The target is the NADP-dependent 3-hydroxy acid dehydrogenase YdfG from Halobacteriales.

Target sequence: MQDTAVVAGVGPGFGETLVRRFAEAGYAVAAFARSSDYLADLESDLRADGHDALGVPTDLADPDAITEGFDTVRDELGPADVFVYNPSVPAPGHLFEVDDDDFDAVLDVVLRGAFHAAREAVADMTERPPGTERGADAADGGTVLFTGTSIAKRAFGNLVAWDLAGPGLRGFAQSLARRFGPEGVHVSYVVVDGAIGGPGESDTARDESELLDPGAMADTYLDLVQQDERAWTFELDLRAYGDEMRT

Starting minibinder sequence: RRQDELDRQLRIAFDLLRAAGFDVRNFSDMIKLIEANEDFSDYIDSLDDDEREDVYDNLEIIAQIILL

Here is the predicted structure of the unmutated complex.
Amino acid sequence: MQDTAVVAGVGPGFGETLVRRFAEAGYAVAAFARSSDYLADLESDLRADGHDALGVPTDLADPDAITEGFDTVRDELGPADVFVYNPSVPAPGHLFEVDDDDFDAVLDVVLRGAFHAAREAVADMTERPPGTERGADAADGGTVLFTGTSIAKRAFGNLVAWDLAGPGLRGFAQSLARRFGPEGVHVSYVVVDGAIGGPGESDTARDESELLDPGAMADTYLDLVQQDERAWTFELDLRAYGDEMRT
Amino acid sequence: RRQDELDRQLRIAFDLLRAAGFDVRNFSDMIKLIEANEDFSDYIDSLDDDEREDVYDNLEIIAQIILL
């Protein structure tokens, strides 16, 4: 039986790496992103390698689009067994500099989108029809992983919208872990504490030892999914070994 | 003020990153794009070592968001 992984918030950085790594691990994968062309290319690449992959054009600021996106996933792949919320919204500025539209976009994607998408995913995990089990550990309802940054633990000041929303998302993750853990839903909050490197790193302001490897990060996400229910992680920090510890 | 100039440069960096979209895949891509901006290069050249490190620390935090 093939499990379904939904990654909400997919771009060419870490989100794509997550999608590819879950597909390689044998999951049917759904990727939520806004760009239809980008998703079509990603879907085609994964299917060419023999994976069950679905690109779902979705604006995470739009609750109706989220609902329809999960309906499409249920129809094409099945109910979510793994859900990753991986939000990325550029919104510069401190209290007097942030654009109102940028501030609203952060709240709409990082907080409101998380609420609506997690509600769909947790419903899939806790409201399964009789006889739809996930193998030997199927008392587990599923896994919910939220991607955050160091801002969730230490305010930046120059990104005020994220200073508000980051800790808010972390608090939301705690609420879900507390309420749905007893129903077999493993909820984790992952702190990405560093910049993500990639192939062909060269003369930059940071040495390669100071940069996170997105493949290794994705392996950690897969490890979280496989944890025994009596040793679940709620929160972990991902850091590169050469980077100075800030939090 | 120096803090006002940092705020302006961070706004410019975000605008560049927003416009580049999917062309930025990792930290190296991000930094190359930002450093290619002449206004940023002039700004960095005006700073001492401690101030310069502070700017790149800010860019690293921004990278935690945009490279997801």

Every structure and effect described here is a computer prediction, and none has been confirmed by experiment.

Do the binder mutations p.Leu6Ser, p.Glu60Ala and p.Gln64Ser reduce predicted affinity for the target? Yes, it seems to decrease, so the starting design remains the baseline. In the binder's helix 4, Glu60 forms salt bridges with the target's Arg206 and Arg246, which alanine cannot do. Nearby, Gln64 hydrogen-bonds to target Ser150 and rests against Thr149, Asp193 and Gly194, while the shorter serine keeps only Thr149. Leu6, in helix 1, has little contact to lose, so the helix 4 mutations are the likelier cause.

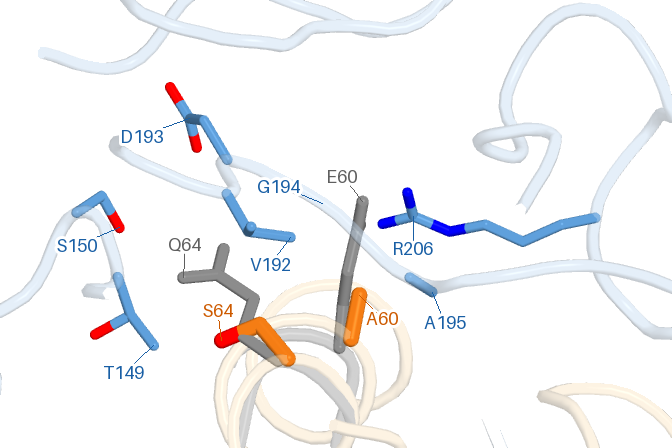
Binder mutations p.Gln64Ser and p.Glu60Ala near target Thr149, Ser150 and Arg206, with old side chains gray, new ones orange and target residues blue. Each close-up shows one of several predicted models, with close polar atoms joined by dashes; the text goes by what most predictions agree on, which may be fewer bonds.

Is the predicted effect of p.Arg11Met with p.Asp15Asn on affinity positive, negative or null? Positive, and this variant becomes the baseline. In binder helix 1, Met11 gives up arginine's salt bridge to target Asp102 and hydrogen bond to the Glu97 backbone, but lies against Pro92 and Glu97. Binder Leu10 also settles onto Pro92, suggesting that this proline suits nonpolar neighbours. Position 15 has no lasting contact before or after, though a contribution from it cannot be excluded.

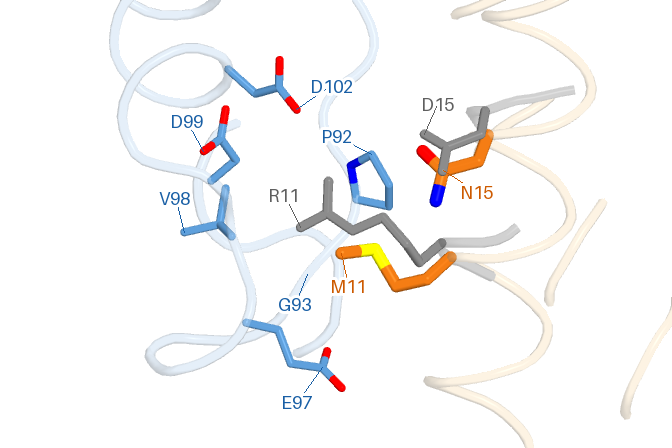
Binder mutations p.Arg11Met and p.Asp15Asn, with target Pro92, Glu97 and Asp102.

Should p.Arg18Ile with p.Asn26Ser be considered a gain-of-binding variant? No, it is predicted to lose a great deal of binding. In binder helix 1, Ile18 trades arginine's salt bridge with target Asp102 for contact with Pro90. In the following loop, Ser26 keeps target Gly197, loses Gly198 and hydrogen-bonds to Glu201. A greasy side chain may be a poor fit near Asp102, but the mutations are not tested separately.

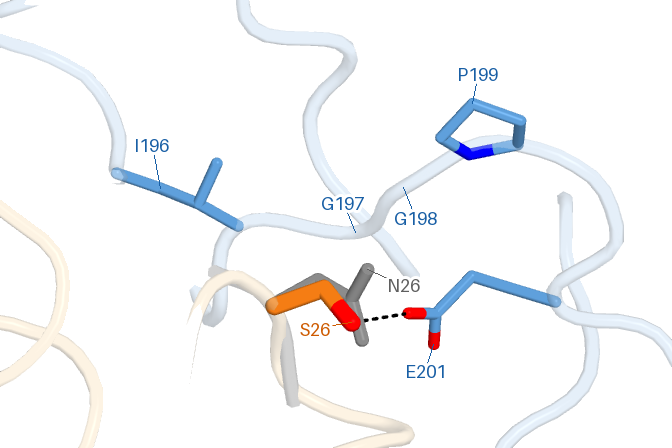
Binder mutation p.Asn26Ser beside target Gly197, Gly198 and Glu201.

How is the computed thermodynamic favourability of binding affected by p.Arg18Ile, p.Val55Ile and p.Asn58Gln? It goes down sharply. Binder Ile18 again lacks the bridge to target Asp102, and now only grazes Pro90. In helix 4, position 55 stays clear of the target, and Gln58 retains asparagine's hydrogen bond to target Asn158. With so little changing there, suspicion falls on Ile18.

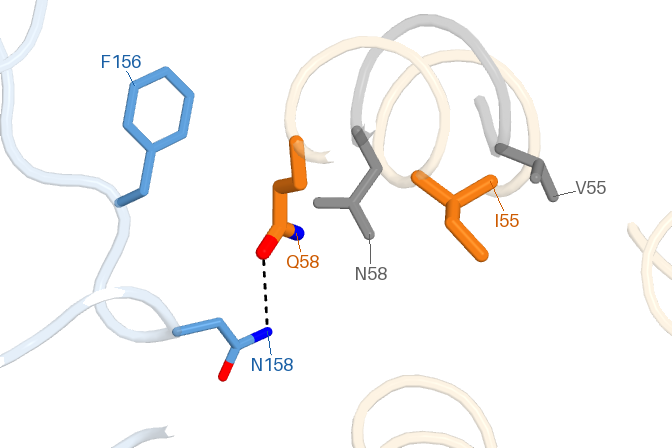
Binder mutations p.Asn58Gln and p.Val55Ile, with target Phe156 and Asn158.

Do p.Phe14Tyr and p.Glu53Met reduce predicted affinity? No, it seems steady, and the baseline is kept. In binder helix 1, Tyr14 preserves the ring's contact with target Pro90 and Pro92 and adds a hydrogen bond to Asp102. In helix 4, Met53 gives up glutamate's salt bridge to target Arg206. Either both changes matter little or they cancel.

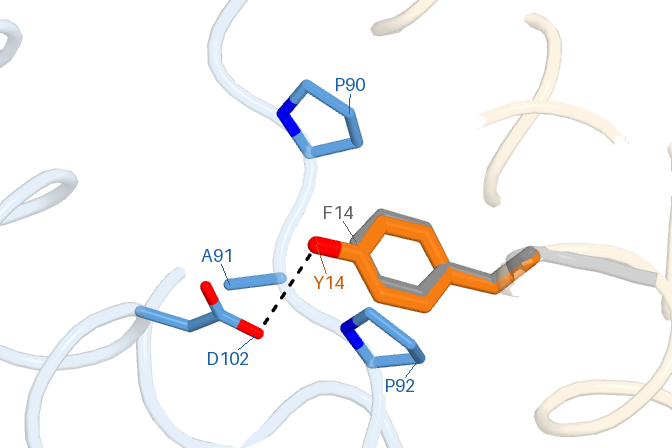
Binder mutation p.Phe14Tyr among target Pro90, Pro92 and Asp102.

Is the modelled effect of p.Tyr56Asp with p.Asp57Gln on affinity positive, negative or null? Strongly negative. In binder helix 4, Tyr56 leans on target Ala205, whereas aspartate only brushes Arg206. Asp57 pairs with the target's Arg206 and Arg246, while neutral glutamine merely rests against Arg246. Moving the negative charge one position along apparently fails to replace those bridges, and losing the ring may add to the cost.

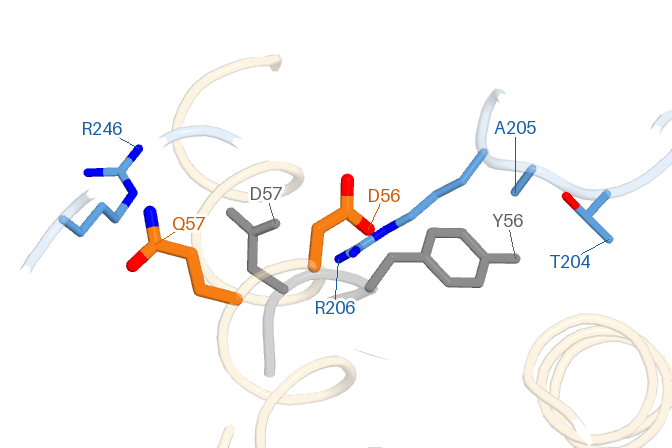
Binder mutations p.Asp57Gln and p.Tyr56Asp near target Ala205, Arg206 and Arg246.

Do p.Phe22Leu, p.Phe27Asn and p.Glu53Ala make a gain-of-binding variant? No, predicted binding is much weaker. In binder helix 2, Phe27 nestles against target Ala195, Arg206 and Leu211, its backbone hydrogen-bonded to that of Ile196. Small, polar Asn27 loses all this and makes only a backbone hydrogen bond to Glu201. Binder loop residue 22 shifts from target Pro90 to Pro12 and Tyr38, and Ala53 cannot bridge to Arg206. Since Met53 lacks that bridge without evident harm, the missing rings are the stronger suspects.

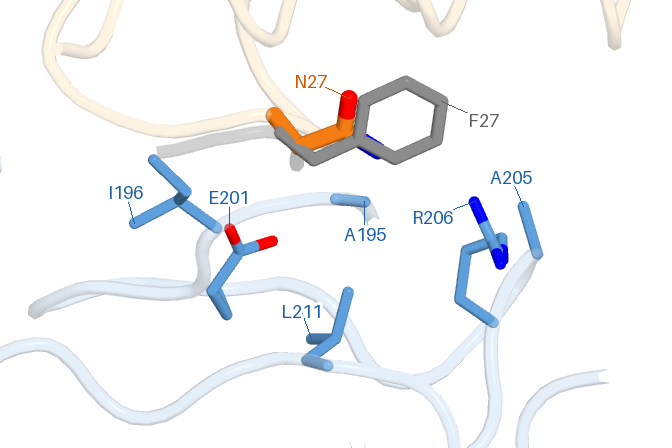
Binder mutation p.Phe27Asn, with target Ala195, Ile196, Glu201, Arg206 and Leu211.

What do p.Arg18Leu and p.Glu60Asp do to the computed favourability of binding? It falls steeply. Binder Leu18, like isoleucine, touches target Pro90 in place of pairing with Asp102. Binder Asp60 keeps the salt bridge to target Arg206 and stays near the like-charged Asp243, but loses contact with Ala195. The result fits a dislike of hydrophobic residues at 18, though the shorter acid at 60 may share the blame.

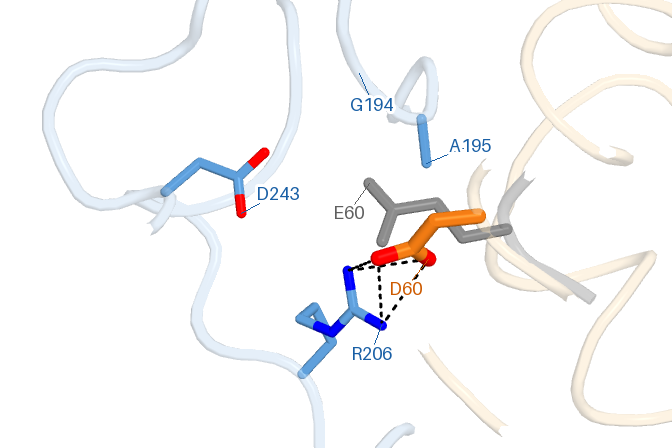
Binder mutation p.Glu60Asp near target Ala195, Arg206 and Asp243.

Do p.Phe27Tyr, p.Ile62Phe and p.Ile66Val reduce predicted affinity? No, it seems to increase, and this variant is the new baseline. Binder Tyr27 keeps phenylalanine's contacts and also reaches target Thr204. In helix 4, Phe62 sets a larger side chain against the same target Pro90, Pro92 and Leu159 that isoleucine touches, while Val66 stays on Pro90. Binder Lys32 also gains a salt bridge to target Asp203. Fuller coverage of nonpolar surface may explain the gain, but no single mutation can be credited.

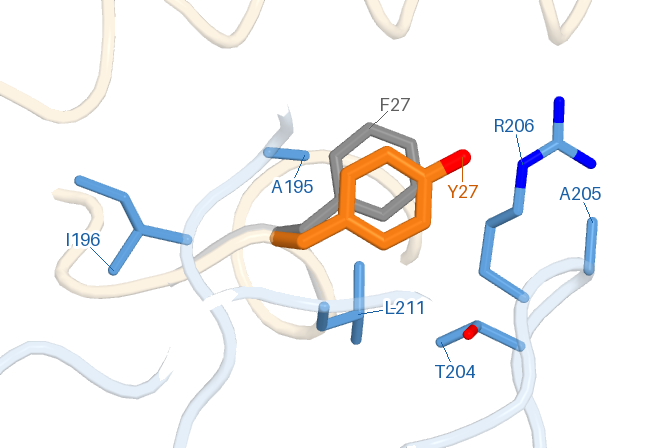
Binder mutation p.Phe27Tyr among target Ala195, Ile196, Thr204, Arg206 and Leu211.

Is the expected effect of p.Arg18Gln with p.Ser28Thr on affinity positive, negative or null? Essentially null, so the baseline stands. Binder Gln18 loses the bridge to target Asp102 and has no stable contact. In helix 2, Thr28 sits against target Glu201 and Thr204, which serine only skims. Unless that offsets a loss, the bridge is dispensable, and the trouble with Ile18 and Leu18 may lie in their hydrophobicity.

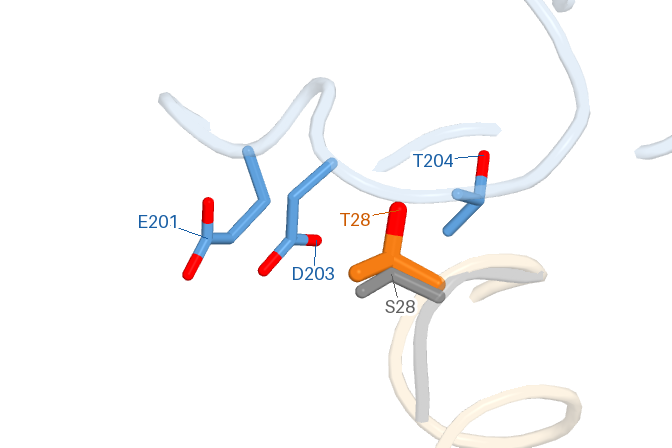
Binder mutation p.Ser28Thr beside target Glu201 and Thr204.

Should p.Ser28Asn with p.Asn58Gln count as a gain-of-binding variant? No, predicted binding is about the same, and neither mutation is kept. Binder Asn28 hydrogen-bonds to the backbone of target Gly198 and touches Gly200, while Gln58 maintains the bond to target Asn158. Binder Asn26 and Glu35 gain hydrogen bonds, but Lys32 and Glu53 lose their bridges to target Asp203 and Arg206, respectively. These polar exchanges may simply balance out.

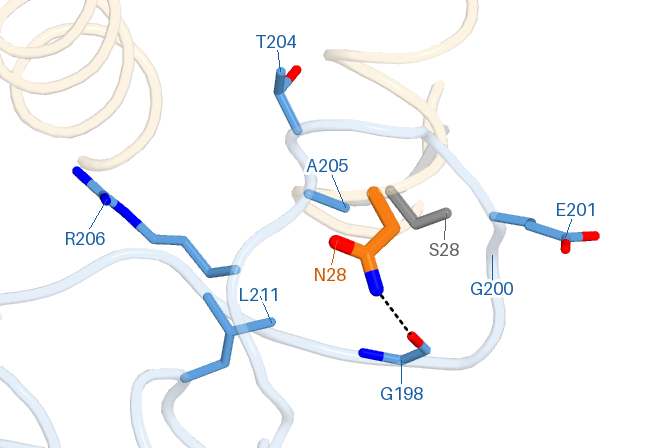
Binder mutation p.Ser28Asn near target Gly198, Gly200, Glu201 and Thr204.

How does the modelled favourability of binding respond to p.Phe22Gly, p.Tyr27Asn and p.Glu53Asp? It drops a long way. Binder Asn27 holds on to target Leu211 and the backbone bond to Ile196, but loses Ala195, Thr204 and Arg206. Binder Gly22 has no side chain to lay on target Pro90, and Asp53 lacks glutamate's bridges to Arg206 and Arg246. The rings at 22 and 27 again look important, but because they are always removed together, their shares remain unknown.

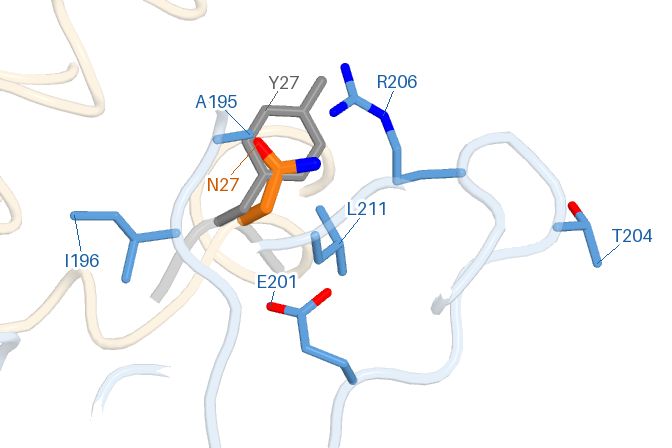
Binder mutation p.Tyr27Asn, with target Ala195, Ile196, Thr204, Arg206 and Leu211.

Do p.Leu10Lys, p.Asp57Ala and p.Glu60Asp reduce predicted affinity? Yes, it seems to decrease greatly. Binder Leu10 covers target Pro92 and Leu159, whereas charged lysine leaves them and scarcely reaches Asn158. Binder Ala57 forfeits the salt bridges to target Arg206 and Arg246, although Asp60 still pairs with Arg206. The lost nonpolar contact and lost charge pairing could each be costly, and a penalty from the shorter Asp60 remains possible.

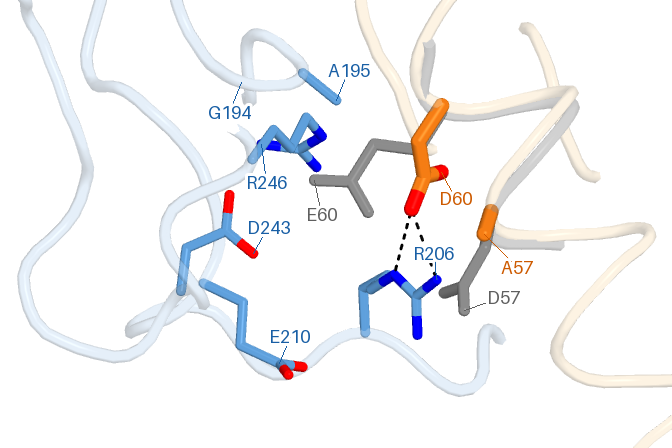
Binder mutations p.Glu60Asp and p.Asp57Ala near target Arg206, Asp243 and Arg246.

Is the computed effect of p.Asp29Glu, p.Lys32Asp and p.Asn58Gln on affinity positive, negative or null? Negative, by a wide margin. In binder helix 2, Lys32 pairs with target Asp203, while aspartate only grazes Ser202. Position 29 stays off the target, and Gln58 still bonds to target Asn158. The p.Ser28Asn variant also carries Gln58 and loses the Lys32 bridge, yet holds level. The likelier problem is therefore repulsion between Asp32 and the target's acidic loop around Glu201 and Asp203.

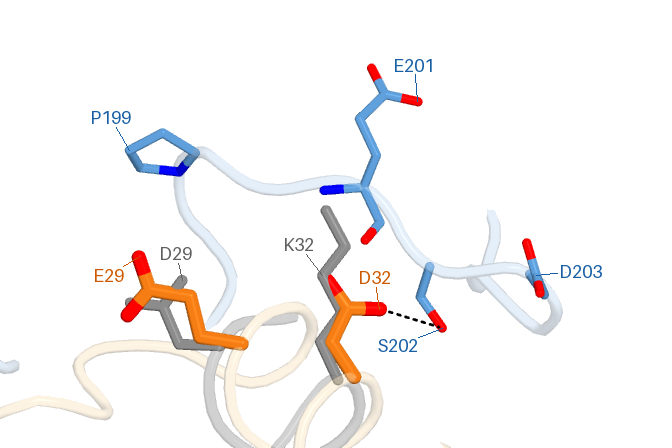
Binder mutations p.Lys32Asp and p.Asp29Glu, with target Glu201, Ser202 and Asp203.

Is p.Ile61Met with p.Leu67Tyr a gain-of-binding variant? No, it is predicted to lose binding heavily. In binder helix 4, Ile61 contacts target Ile151 and Phe156, but methionine keeps only Phe156. Binder Leu67 fits against target Ile196 and shares a backbone hydrogen bond with the target's Phe14. Tyrosine loses that bond and makes only glancing contacts, suggesting that its ring is too bulky here.

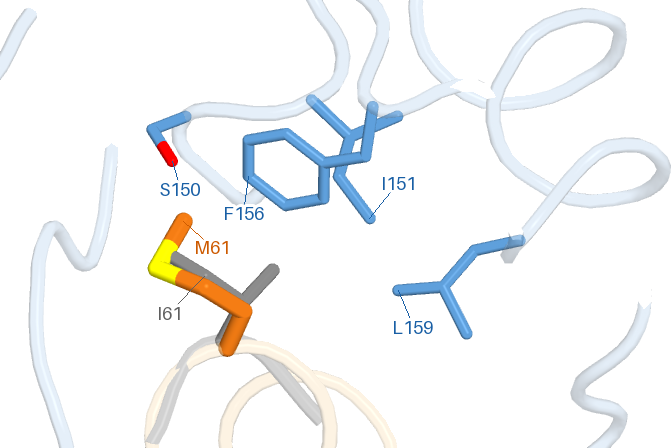
Binder mutation p.Ile61Met beside target Ile151 and Phe156.

The best design overall carries p.Arg11Met, p.Asp15Asn, p.Phe27Tyr, p.Ile62Phe and p.Ile66Val. It is predicted to bind far better than the starting design, and its interface is modelled with confidence.

Final sequence: RRQDELDRQLMIAFNLLRAAGFDVRNYSDMIKLIEANEDFSDYIDSLDDDEREDVYDNLEIFAQIVLL

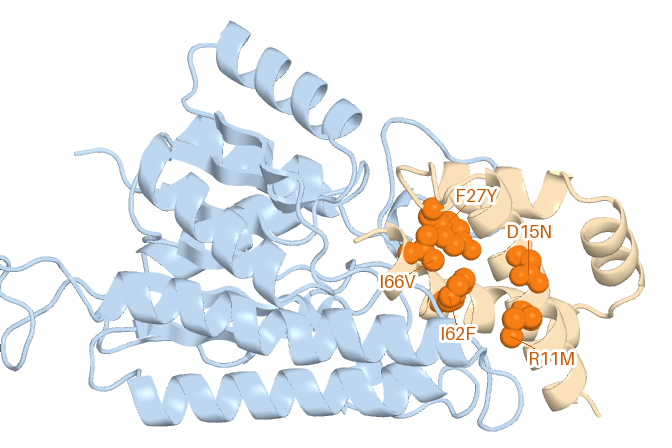
The whole final complex, with the target pale blue, the binder pale orange and side chains that differ from the start shown as orange spheres.

The predictions favour nonpolar cover for the target's Pro90, Pro92 and Leu159, supplied by binder Leu10, Met11, Phe14, Phe22, Phe62 and Val66. They also favour an aromatic ring at binder position 27 against target Ala195 and Leu211, and binder Asp57 and Glu60 facing the target's Arg206 and Arg246. Toward its C-terminus, the best binder keeps Ile61 on target Ile151 and Phe156, Gln64 hydrogen-bonded to Ser150, and Leu67 and Leu68 bonded through their backbones to the target's Phe14.

Binder positions 28, 53 and 58 appear more forgiving, and 18 seems to accept arginine or glutamine. Because mutations are always tested in groups, each warning is an inference, but the predictions argue against hydrophobic residues at 18, lysine at 10, an acid at 32, losing the rings at 22 and 27, neutralising 57, shortening 60 or 64, and a bulky ring at 67.